Mutating an antibody Fv against a RelE family toxin

The target was a type II toxin-antitoxin system RelE family toxin from Enterobacteriaceae.

Target sequence: MTYTVKFRDDALKEWLRLDKTIQQQFAKKLKKCSENPHIASAKLRGLKDCYKIKLRASGFRLVYQVIDDGNDSNLLIVFYVQIMPD

Starting Fv, numbered sequentially along each chain: VH: QVQLQESGPGLVAPSQSLSITCTVSGFSIDDAIMNWVRQPPGKGLEWLGMILLDIIKFYNSALKSRLSISKDNSKSQVFLKMNSLHTDDTARYYCARENHNGLGYWGQGTTLTVSS VL: DIVLTQSPASLSASVGETVTITCRASGNVRNLLAWYQQKQGKSPQLLVYYASKLADGVPSRFSGSGSGTQYSLKINSLQPDDFGSYYCQHSMSIPPTFGGGTKLEIK

In silico complex, binder last:
């Protein structure tokens, strides 16, 4: 089952500020997550069905929320994009 | 050598649908950021949309309800589909690969005329 | 949508002159600004990206500058091949709009 990737407006603005190479790296991980988004090791505490993606070499992070609708409306919503590496 | 080539129907009647194909060589479109841009005769450039992988797509909001972008990685092709054509859709249609923060590689474009 | 206003809309100049084309954005585009050259009947060609970085193969007589909402393309020592139309484009938001263009003609 594949989830549709969407961006919240504030996260989209930060996404567009990323170097395109960083966007391409995140997109590869997002594609994999869209096929199986409930990754226990990446789950954030205190937020409902939220997960992180970290680019190890560059240190950028992204957070998405999974929305299970049970229909063809299953979503993976990107709501945080870190534009400066740690 | 990087090459992009657009192909389309040339002439289409109003209210019909458009499908334009961008065929690429010299790079993989797998993770490339591919854009569509059009230019009406004698006028400026208008961005239509983009695709990154098969999961990240953005469209010009003025045209969003009529546009669809897809690709076939095995054929090195990117597709632009547009429904409900108007005479105002008459333009030269370009595909382009985004490089850094600019459109670094462009096709030659293909002309679409929407006329009865 | 962010609107890009180019000035001048048209410009006549002689070979060897230096010209400057400006692009004003209706909102801060944070140097996510590109310049393109388009010769009559041809595809656009990327000249400058990220406000000031030259694309591969672009002669050093082209330079971009600016920040925030104000950007410029400067062409030193015009060559015959430099005549045509010039467009700016931002990539700060969706849609990444183009400026209206500047036509550079031989005097």
């Amino acid at each position: 089952m594949t989830y549709t990737v969407k961006f919240r407006d504030d996260a989209l603005k930060e996404w567009l500020r990323l170097d395109k190479t960083i966007q391409q790296q995140f997109a590869k991980k997002l594609k994999k997550c869209s096929e199986n988004p409930h990754i226990a090791s990446a789950k954030l505490r205190g937020l409902k069905d939220c997960y992180k993606i970290k680019l190890r070499a560059s240190g950028f992070r992204l957070v998405y929320q999974v929305i299970d609708d049970g229909n063809d409306s299953n979503l993976l919503i990107v709501f945080y994009v870190q534009i400066m590496p740690d | 050598q990087v090459q992009l080539q657009e192909s389309g129907p040339g002439l289409v009647a109003p209210s019909q649908s458009l499908s334009i194909t961008c065929t690429v060589s010299g790079f993989s479109i797998d993770d490339a950021i591919m854009n569509w841009v059009r230019q009406p005769p004698g006028k400026g450039l208008e961005w239509l949309g983009m695709i990154l992988l098969d999961i990240i797509k953005f469209y010009n909001s003025a045209l969003k309800s009529r546009l669809s972008i897809s690709k076939d990685n095995s054929k090195s092709q990117v597709f632009l589909k547009m429904n409900s054509l108007h005479t105002d859709d008459t333009a030269r249609y370009y595909c382009a690969r985004e490089n850094h923060n600019g459109l670094g590689y462009w096709g030659q474009g293909t002309t679409l005329t929407v006329s009865s | 949508d962010i609107v890009l206003t180019q000035s001048p809309a048209s410009l006549s100049a002689s070979v060897g002159e230096t010209v400057t084309i400006t692009c004003r954005a209706s909102g801060n585009v944070r140097n996510l600004l590109a310049w393109y050259q388009q010769k009559q009947g041809k595809s656009p060609q990327l000249l400058v990206y990220y406000a000031s970085k030259l694309a591969d193969g672009v002669p050093s007589r082209f330079s971009g500058s600016g920040s925030g909402t104000q950007y410029s393309l400067k062409i030193n020592s015009l060559q015959p091949d430099d005549f045509g139309s010039y467009y700016c484009q931002h990539s700060m938001s969706i849609p990444p709009t183009f400026g209206g263009g500047t036509k550079l003609e031989i005097k």

All structures and binding effects described here were predicted by computation, and none is an experimental finding.

The first design changed heavy-chain N to T at position 101 and light-chain L to F at position 32. The asparagine, in CDR-H3, only grazed target K20, while the leucine, in CDR-L1, rested against target R17. With these mutations, binding was expected to fall far below that of the starting baseline. No reliable bound arrangement emerged, so contacts could not show which mutation was responsible.

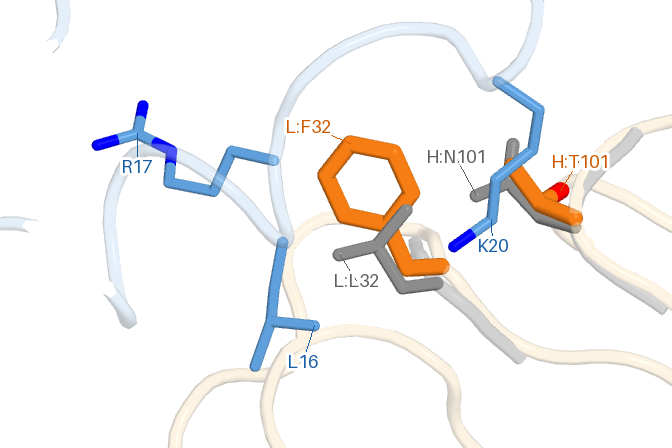
Light-chain L32F and heavy-chain N101T laid onto the baseline's pose, with old side chains in gray, new ones in orange and target L16, R17 and K20 in blue. These views use one predicted model apiece and draw its polar contacts as dashes; the text goes by what most predictions agree on, which may be fewer bonds.

The second design changed heavy-chain E to V at position 98 and light-chain S to L at position 93. The glutamate formed a salt bridge with target K20, and the serine brushed target L16. The predicted grip was much looser than before, and the model could not place the antibody with confidence. Valine cannot pair with a lysine's charge, making the lost salt bridge a plausible cause, though the leucine may have contributed.

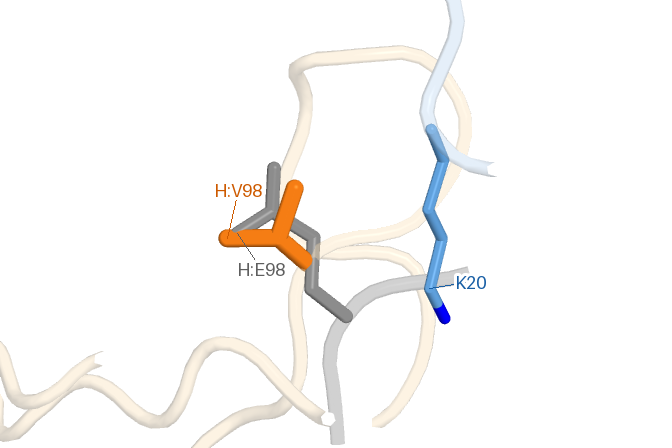
Heavy-chain E98V beside target K20.

The third design changed heavy-chain I to F at position 33 and light-chain M to I at position 92. The isoleucine, in CDR-H1, lay against target K20 and Q24, and the methionine, in CDR-L3, against target R17. Predicted binding improved, and both mutations entered the baseline. Heavy-chain F33 kept the old contacts and reached target Q23, light-chain I92 stayed on R17, and heavy-chain N101 settled against K20. A flat ring may cover these long polar side chains more fully, although neither mutation was tested alone.

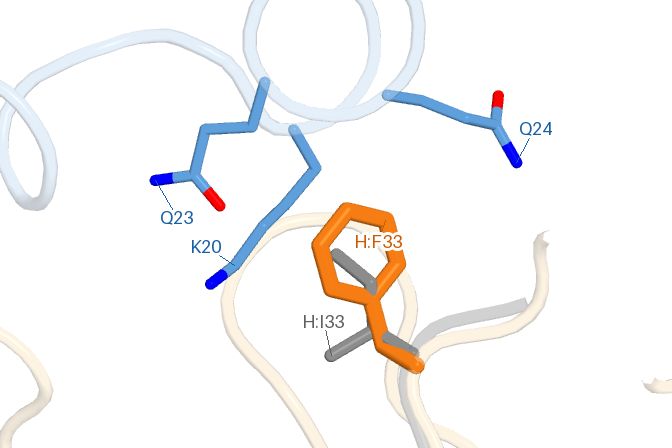
Heavy-chain I33F with target K20, Q23 and Q24.

The fourth design changed heavy-chain F to V at position 33 and light-chain R to F at position 30. The phenylalanine spanned target K20, Q23 and Q24, while the arginine pressed against target R17 despite their shared positive charge. Binding was expected to drop steeply from the baseline, and no dependable complex was obtained. Any relief of charge repulsion may have been outweighed by replacing a broad ring with a short valine.

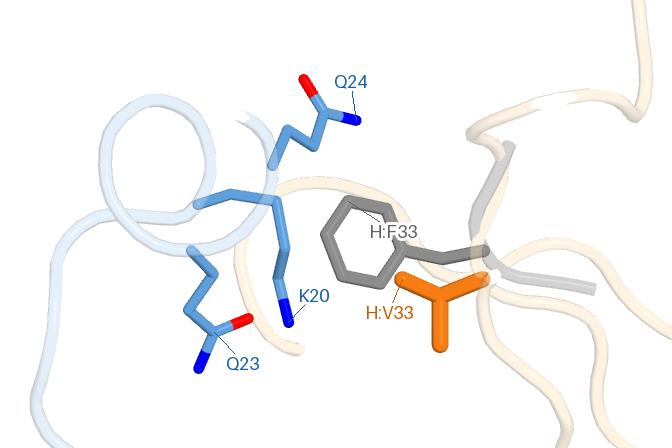
Heavy-chain F33V with target K20, Q23 and Q24.

The fifth design changed heavy-chain F to D at position 58 and light-chain S to N at position 93. The phenylalanine, in CDR-H2, sat against target F7, L12 and W15, whereas the serine hardly met target L16. The modelled hold weakened greatly, leaving the antibody's placement uncertain. Burying a carboxylate against hydrophobic residues means giving up its water with no partner in return, so the aspartate was the likelier cause.

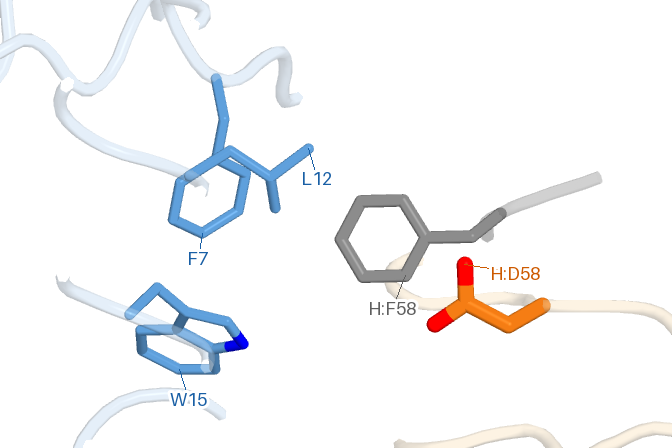
Heavy-chain F58D with target F7, L12 and W15.

The sixth design made three heavy-chain mutations: F to Y at position 33, E to W at position 98 and H to Y at position 100. The phenylalanine covered target K20, Q23 and Q24, the glutamate paired with K20, and the histidine grazed that same lysine. Predicted binding was severely impaired, with no trustworthy pose. Larger aromatic residues may have crowded K20 just as it lost its charge partner.

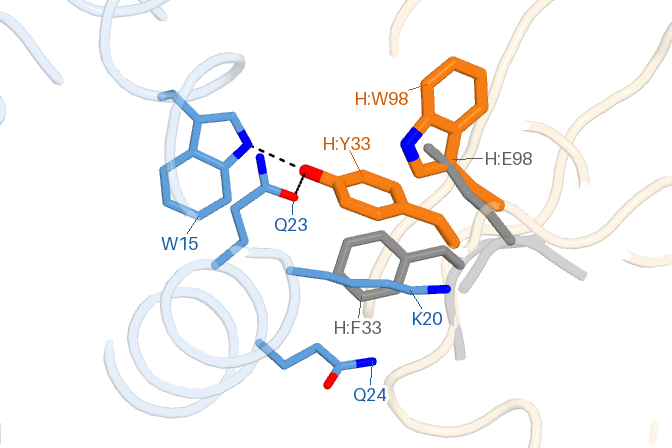
Heavy-chain F33Y and E98W with target W15, K20, Q23 and Q24.

The seventh design made two light-chain mutations, R to E at position 30 and L to Y at position 32. The arginine still faced the like charge of target R17, and the leucine now only skimmed target L16 and R17. Binding was expected to increase, and this pair was carried into the baseline.

Light-chain E30 formed a salt bridge with R17, while Y32 lay against that arginine and hydrogen-bonded to its backbone. Turning repulsion into attraction probably helped, as may the tyrosine hydroxyl, which the phenylalanine tried earlier lacked. Elsewhere, heavy-chain I56 gained contact with target V5, while heavy-chain L53 and N101 eased away from target K31 and K20, respectively.

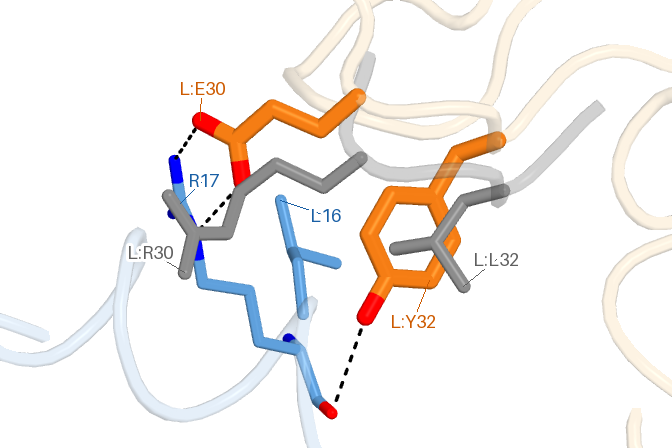
Light-chain L32Y and R30E with target L16 and R17.

The eighth design made the heavy-chain mutations F to L at position 33 and L to I at position 52. The phenylalanine lay across target K20, Q23 and Q24, and the leucine touched target A27. The predicted grip became far looser, and no convincing complex formed in the model. Both replacements were hydrophobic, which suggested that shape mattered too: leucine lacks a flat face, and isoleucine branches closer to the backbone than leucine does.

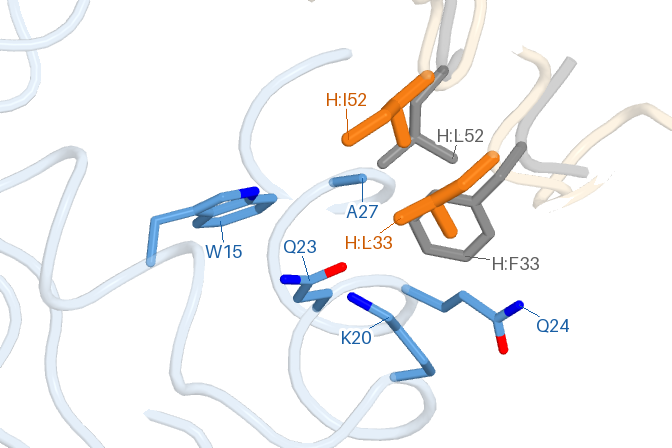
Heavy-chain F33L and L52I with target W15, K20, Q23, Q24 and A27.

The ninth design made three heavy-chain mutations: D to E at position 31, F to S at position 33 and L to F at position 52. The aspartate had a salt bridge to target K28 and a backbone hydrogen bond to target Q24, the phenylalanine covered target K20, Q23 and Q24, and the leucine met target A27. Modelled binding was strongly impaired. Heavy-chain E31 preserved the aspartate's interactions and F52 spread over target W15, Q23, Q24 and A27, but S33 scarcely reached K20. The new ring apparently could not make up for the one removed.

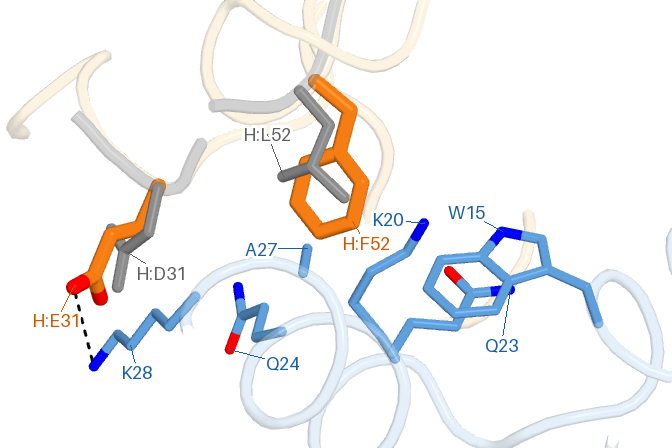
Heavy-chain L52F and D31E with target W15, K20, Q23, Q24, A27 and K28.

The tenth design changed heavy-chain D to E at position 31 again, together with heavy-chain F to W at position 33. The original residues engaged target Q24 and K28, and target K20, Q23 and Q24, respectively. Binding was expected to decrease sharply. Heavy-chain W33 touched target W15 and hydrogen-bonded to Q23 but left K20 and Q24. Heavy-chain E31 lost K28 and only grazed Q24, whose hydrogen bond passed to heavy-chain D30. Since E31 had kept its contacts in the previous design, the bulky tryptophan may have displaced the loop.

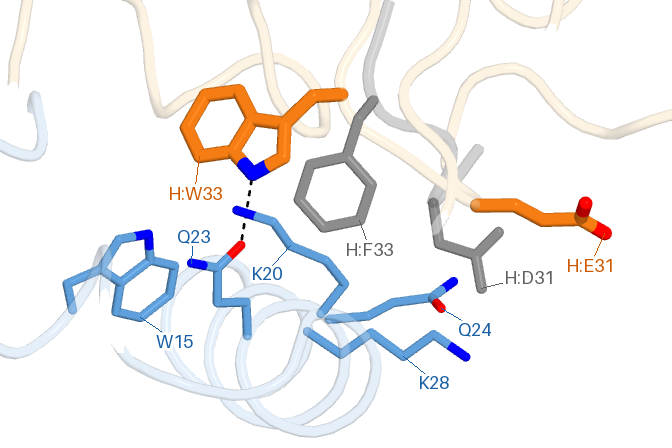
Heavy-chain F33W and D31E with target W15, K20, Q23, Q24 and K28.

The eleventh design made the heavy-chain mutations L to F at position 52 and F to L at position 58. The leucine contacted target A27, and the phenylalanine target F7 and L12. The computed grip was much looser than the baseline's. Heavy-chain F52 added target Q23 and Q24, but L58 retained only L12, and heavy-chain I56 lost A27. Extra contact with the glutamines seemed a poor exchange for disturbed hydrophobic packing.

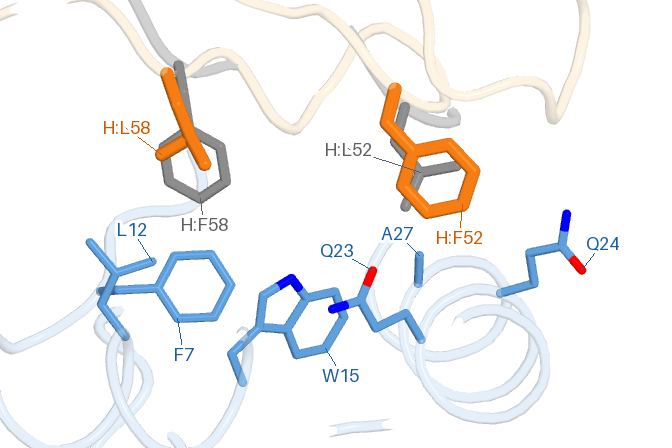
Heavy-chain L52F and F58L with target F7, L12, W15, Q23, Q24 and A27.

The twelfth design changed heavy-chain E to Q at position 98 and light-chain S to A at position 91. The glutamate was salt-bridged to target K20, and the serine lay at the fringe of target L16. Predicted binding suffered greatly. Light-chain A91 brushed L16 much as serine had, whereas heavy-chain Q98 made only glancing contact with K20. Glutamine has nearly the shape of glutamate without its charge, so this pointed to the charge itself, in line with the valine and tryptophan designs.

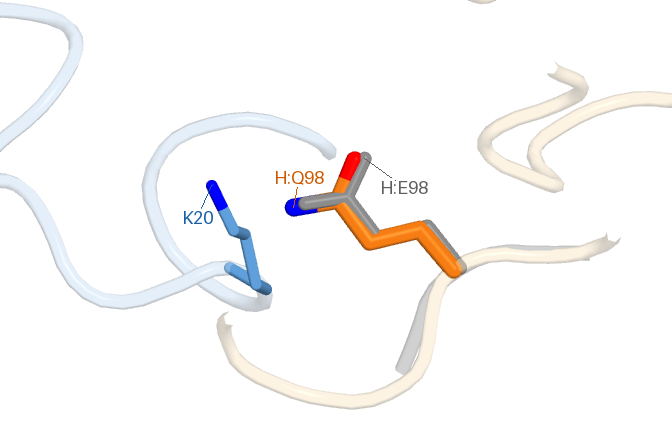
Heavy-chain E98Q beside target K20.

The thirteenth design made three heavy-chain mutations: D to N at position 31, I to L at position 55 and I to W at position 56. The aspartate engaged target Q24 and K28, the first isoleucine touched target V5, L30 and K31, and the second touched target V5, F7, W15 and A27. Binding was expected to fall far below the baseline, and the pose was unresolved. Tryptophan may have been too large for so enclosed a position, though the other mutations could not be excluded.

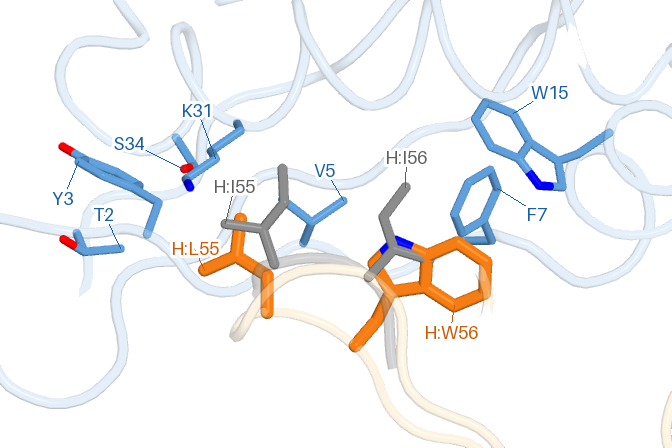
Heavy-chain I56W and I55L with target T2, Y3, V5, F7, W15, K31 and S34.

The fourteenth design changed heavy-chain F to S at position 58, light-chain Y to K at position 32 and light-chain I to L at position 92. The phenylalanine rested on target F7 and L12, and the other two on target R17, with the tyrosine also bonding to its backbone. The predicted hold was far weaker. Heavy-chain S58 had no lasting contact, and heavy-chain I56 lost target V5. Light-chain K32 touched R17 without the hydrogen bond, while light-chain L92 left R17 and merely skimmed target L16. Losses in both regions probably added up.

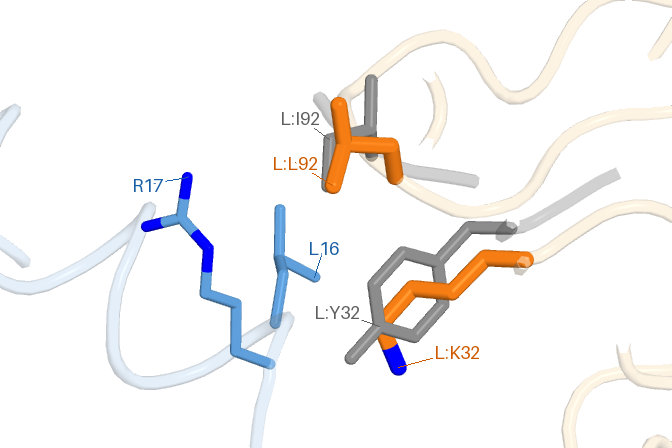
Light-chain Y32K and I92L with target L16 and R17.

The fifteenth design made three heavy-chain mutations: L to G at position 53, I to V at position 55 and N to I at position 99. The leucine lay against target A27 and K28, the isoleucine against target V5, L30 and K31, and the asparagine had no consistent target contact. Predicted binding improved, and all three joined the baseline.

Heavy-chain V55 kept the isoleucine's partners, while G53 and I99 made no stable contact. Heavy-chain L52 gained target Q23, but heavy-chain D31 lost its salt bridge to K28, heavy-chain I56 lost V5, and heavy-chain K64 approached the like charge of target K6. These contacts did not explain the gain, though glycine may have let CDR-H2 settle more comfortably.

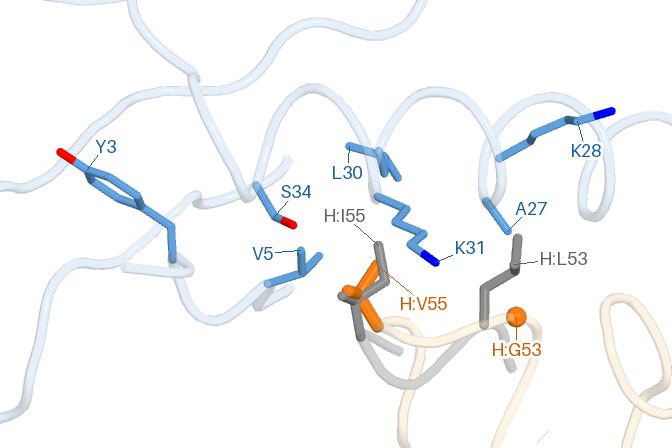
Heavy-chain I55V and L53G with target Y3, V5, A27, K28, L30, K31 and S34.

The sixteenth design changed heavy-chain I to N at position 56 and light-chain S to N at position 93. The isoleucine nestled among target F7, W15 and A27, and the serine grazed target L16. Binding was expected to decrease greatly, with no credible bound arrangement. A polar amide would suit that hydrophobic patch poorly, although light-chain N93, also present in the fifth design, may have shared responsibility.

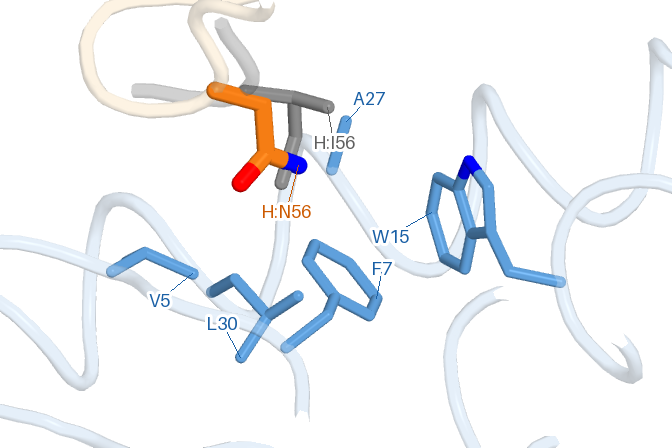
Heavy-chain I56N laid onto the baseline's pose, with target V5, F7, W15, A27 and L30.

The fifteenth design was the best overall, with a confidently modelled interface and predicted binding far better than at the start. It carried heavy-chain I33F, L53G, I55V and N99I, and light-chain R30E, L32Y and M92I.

Final sequence: VH: QVQLQESGPGLVAPSQSLSITCTVSGFSIDDAFMNWVRQPPGKGLEWLGMILGDVIKFYNSALKSRLSISKDNSKSQVFLKMNSLHTDDTARYYCAREIHNGLGYWGQGTTLTVSS VL: DIVLTQSPASLSASVGETVTITCRASGNVENYLAWYQQKQGKSPQLLVYYASKLADGVPSRFSGSGSGTQYSLKINSLQPDDFGSYYCQHSISIPPTFGGGTKLEIK

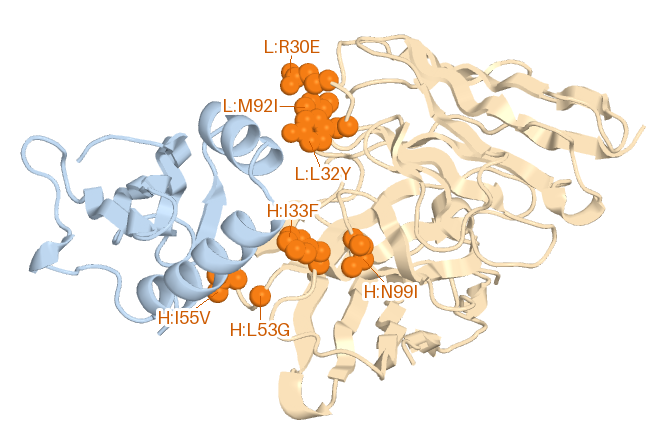
The whole final complex, with the target in pale blue, the antibody in pale orange and side chains that differ from the start as orange spheres.

Because mutations always came in groups, the preferences at single positions remained inferences. The predictions favored hydrophobic CDR-H2 residues where the target's strand met its helical surface: heavy-chain V55 against V5, L30 and K31, heavy-chain I56 against F7, W15 and A27, and heavy-chain F58 against F7, L12 and W15. Nearby, they favored heavy-chain F33 across target K20, Q23 and Q24, with leucine at heavy-chain position 52.

For the target's positive charges, the predictions favored acidic partners: heavy-chain E98 for K20 and light-chain E30 for R17, with light-chain Y32 and I92 also lying against that arginine. Heavy-chain D54 on target K31 and light-chain I94 on target L12 and L16 were retained but never varied, while the salt bridge to target K28 appeared dispensable. The predictions argued against neutralizing heavy-chain position 98, replacing the phenylalanine at heavy-chain position 33 or 58, and putting polar or very bulky side chains at heavy-chain position 56.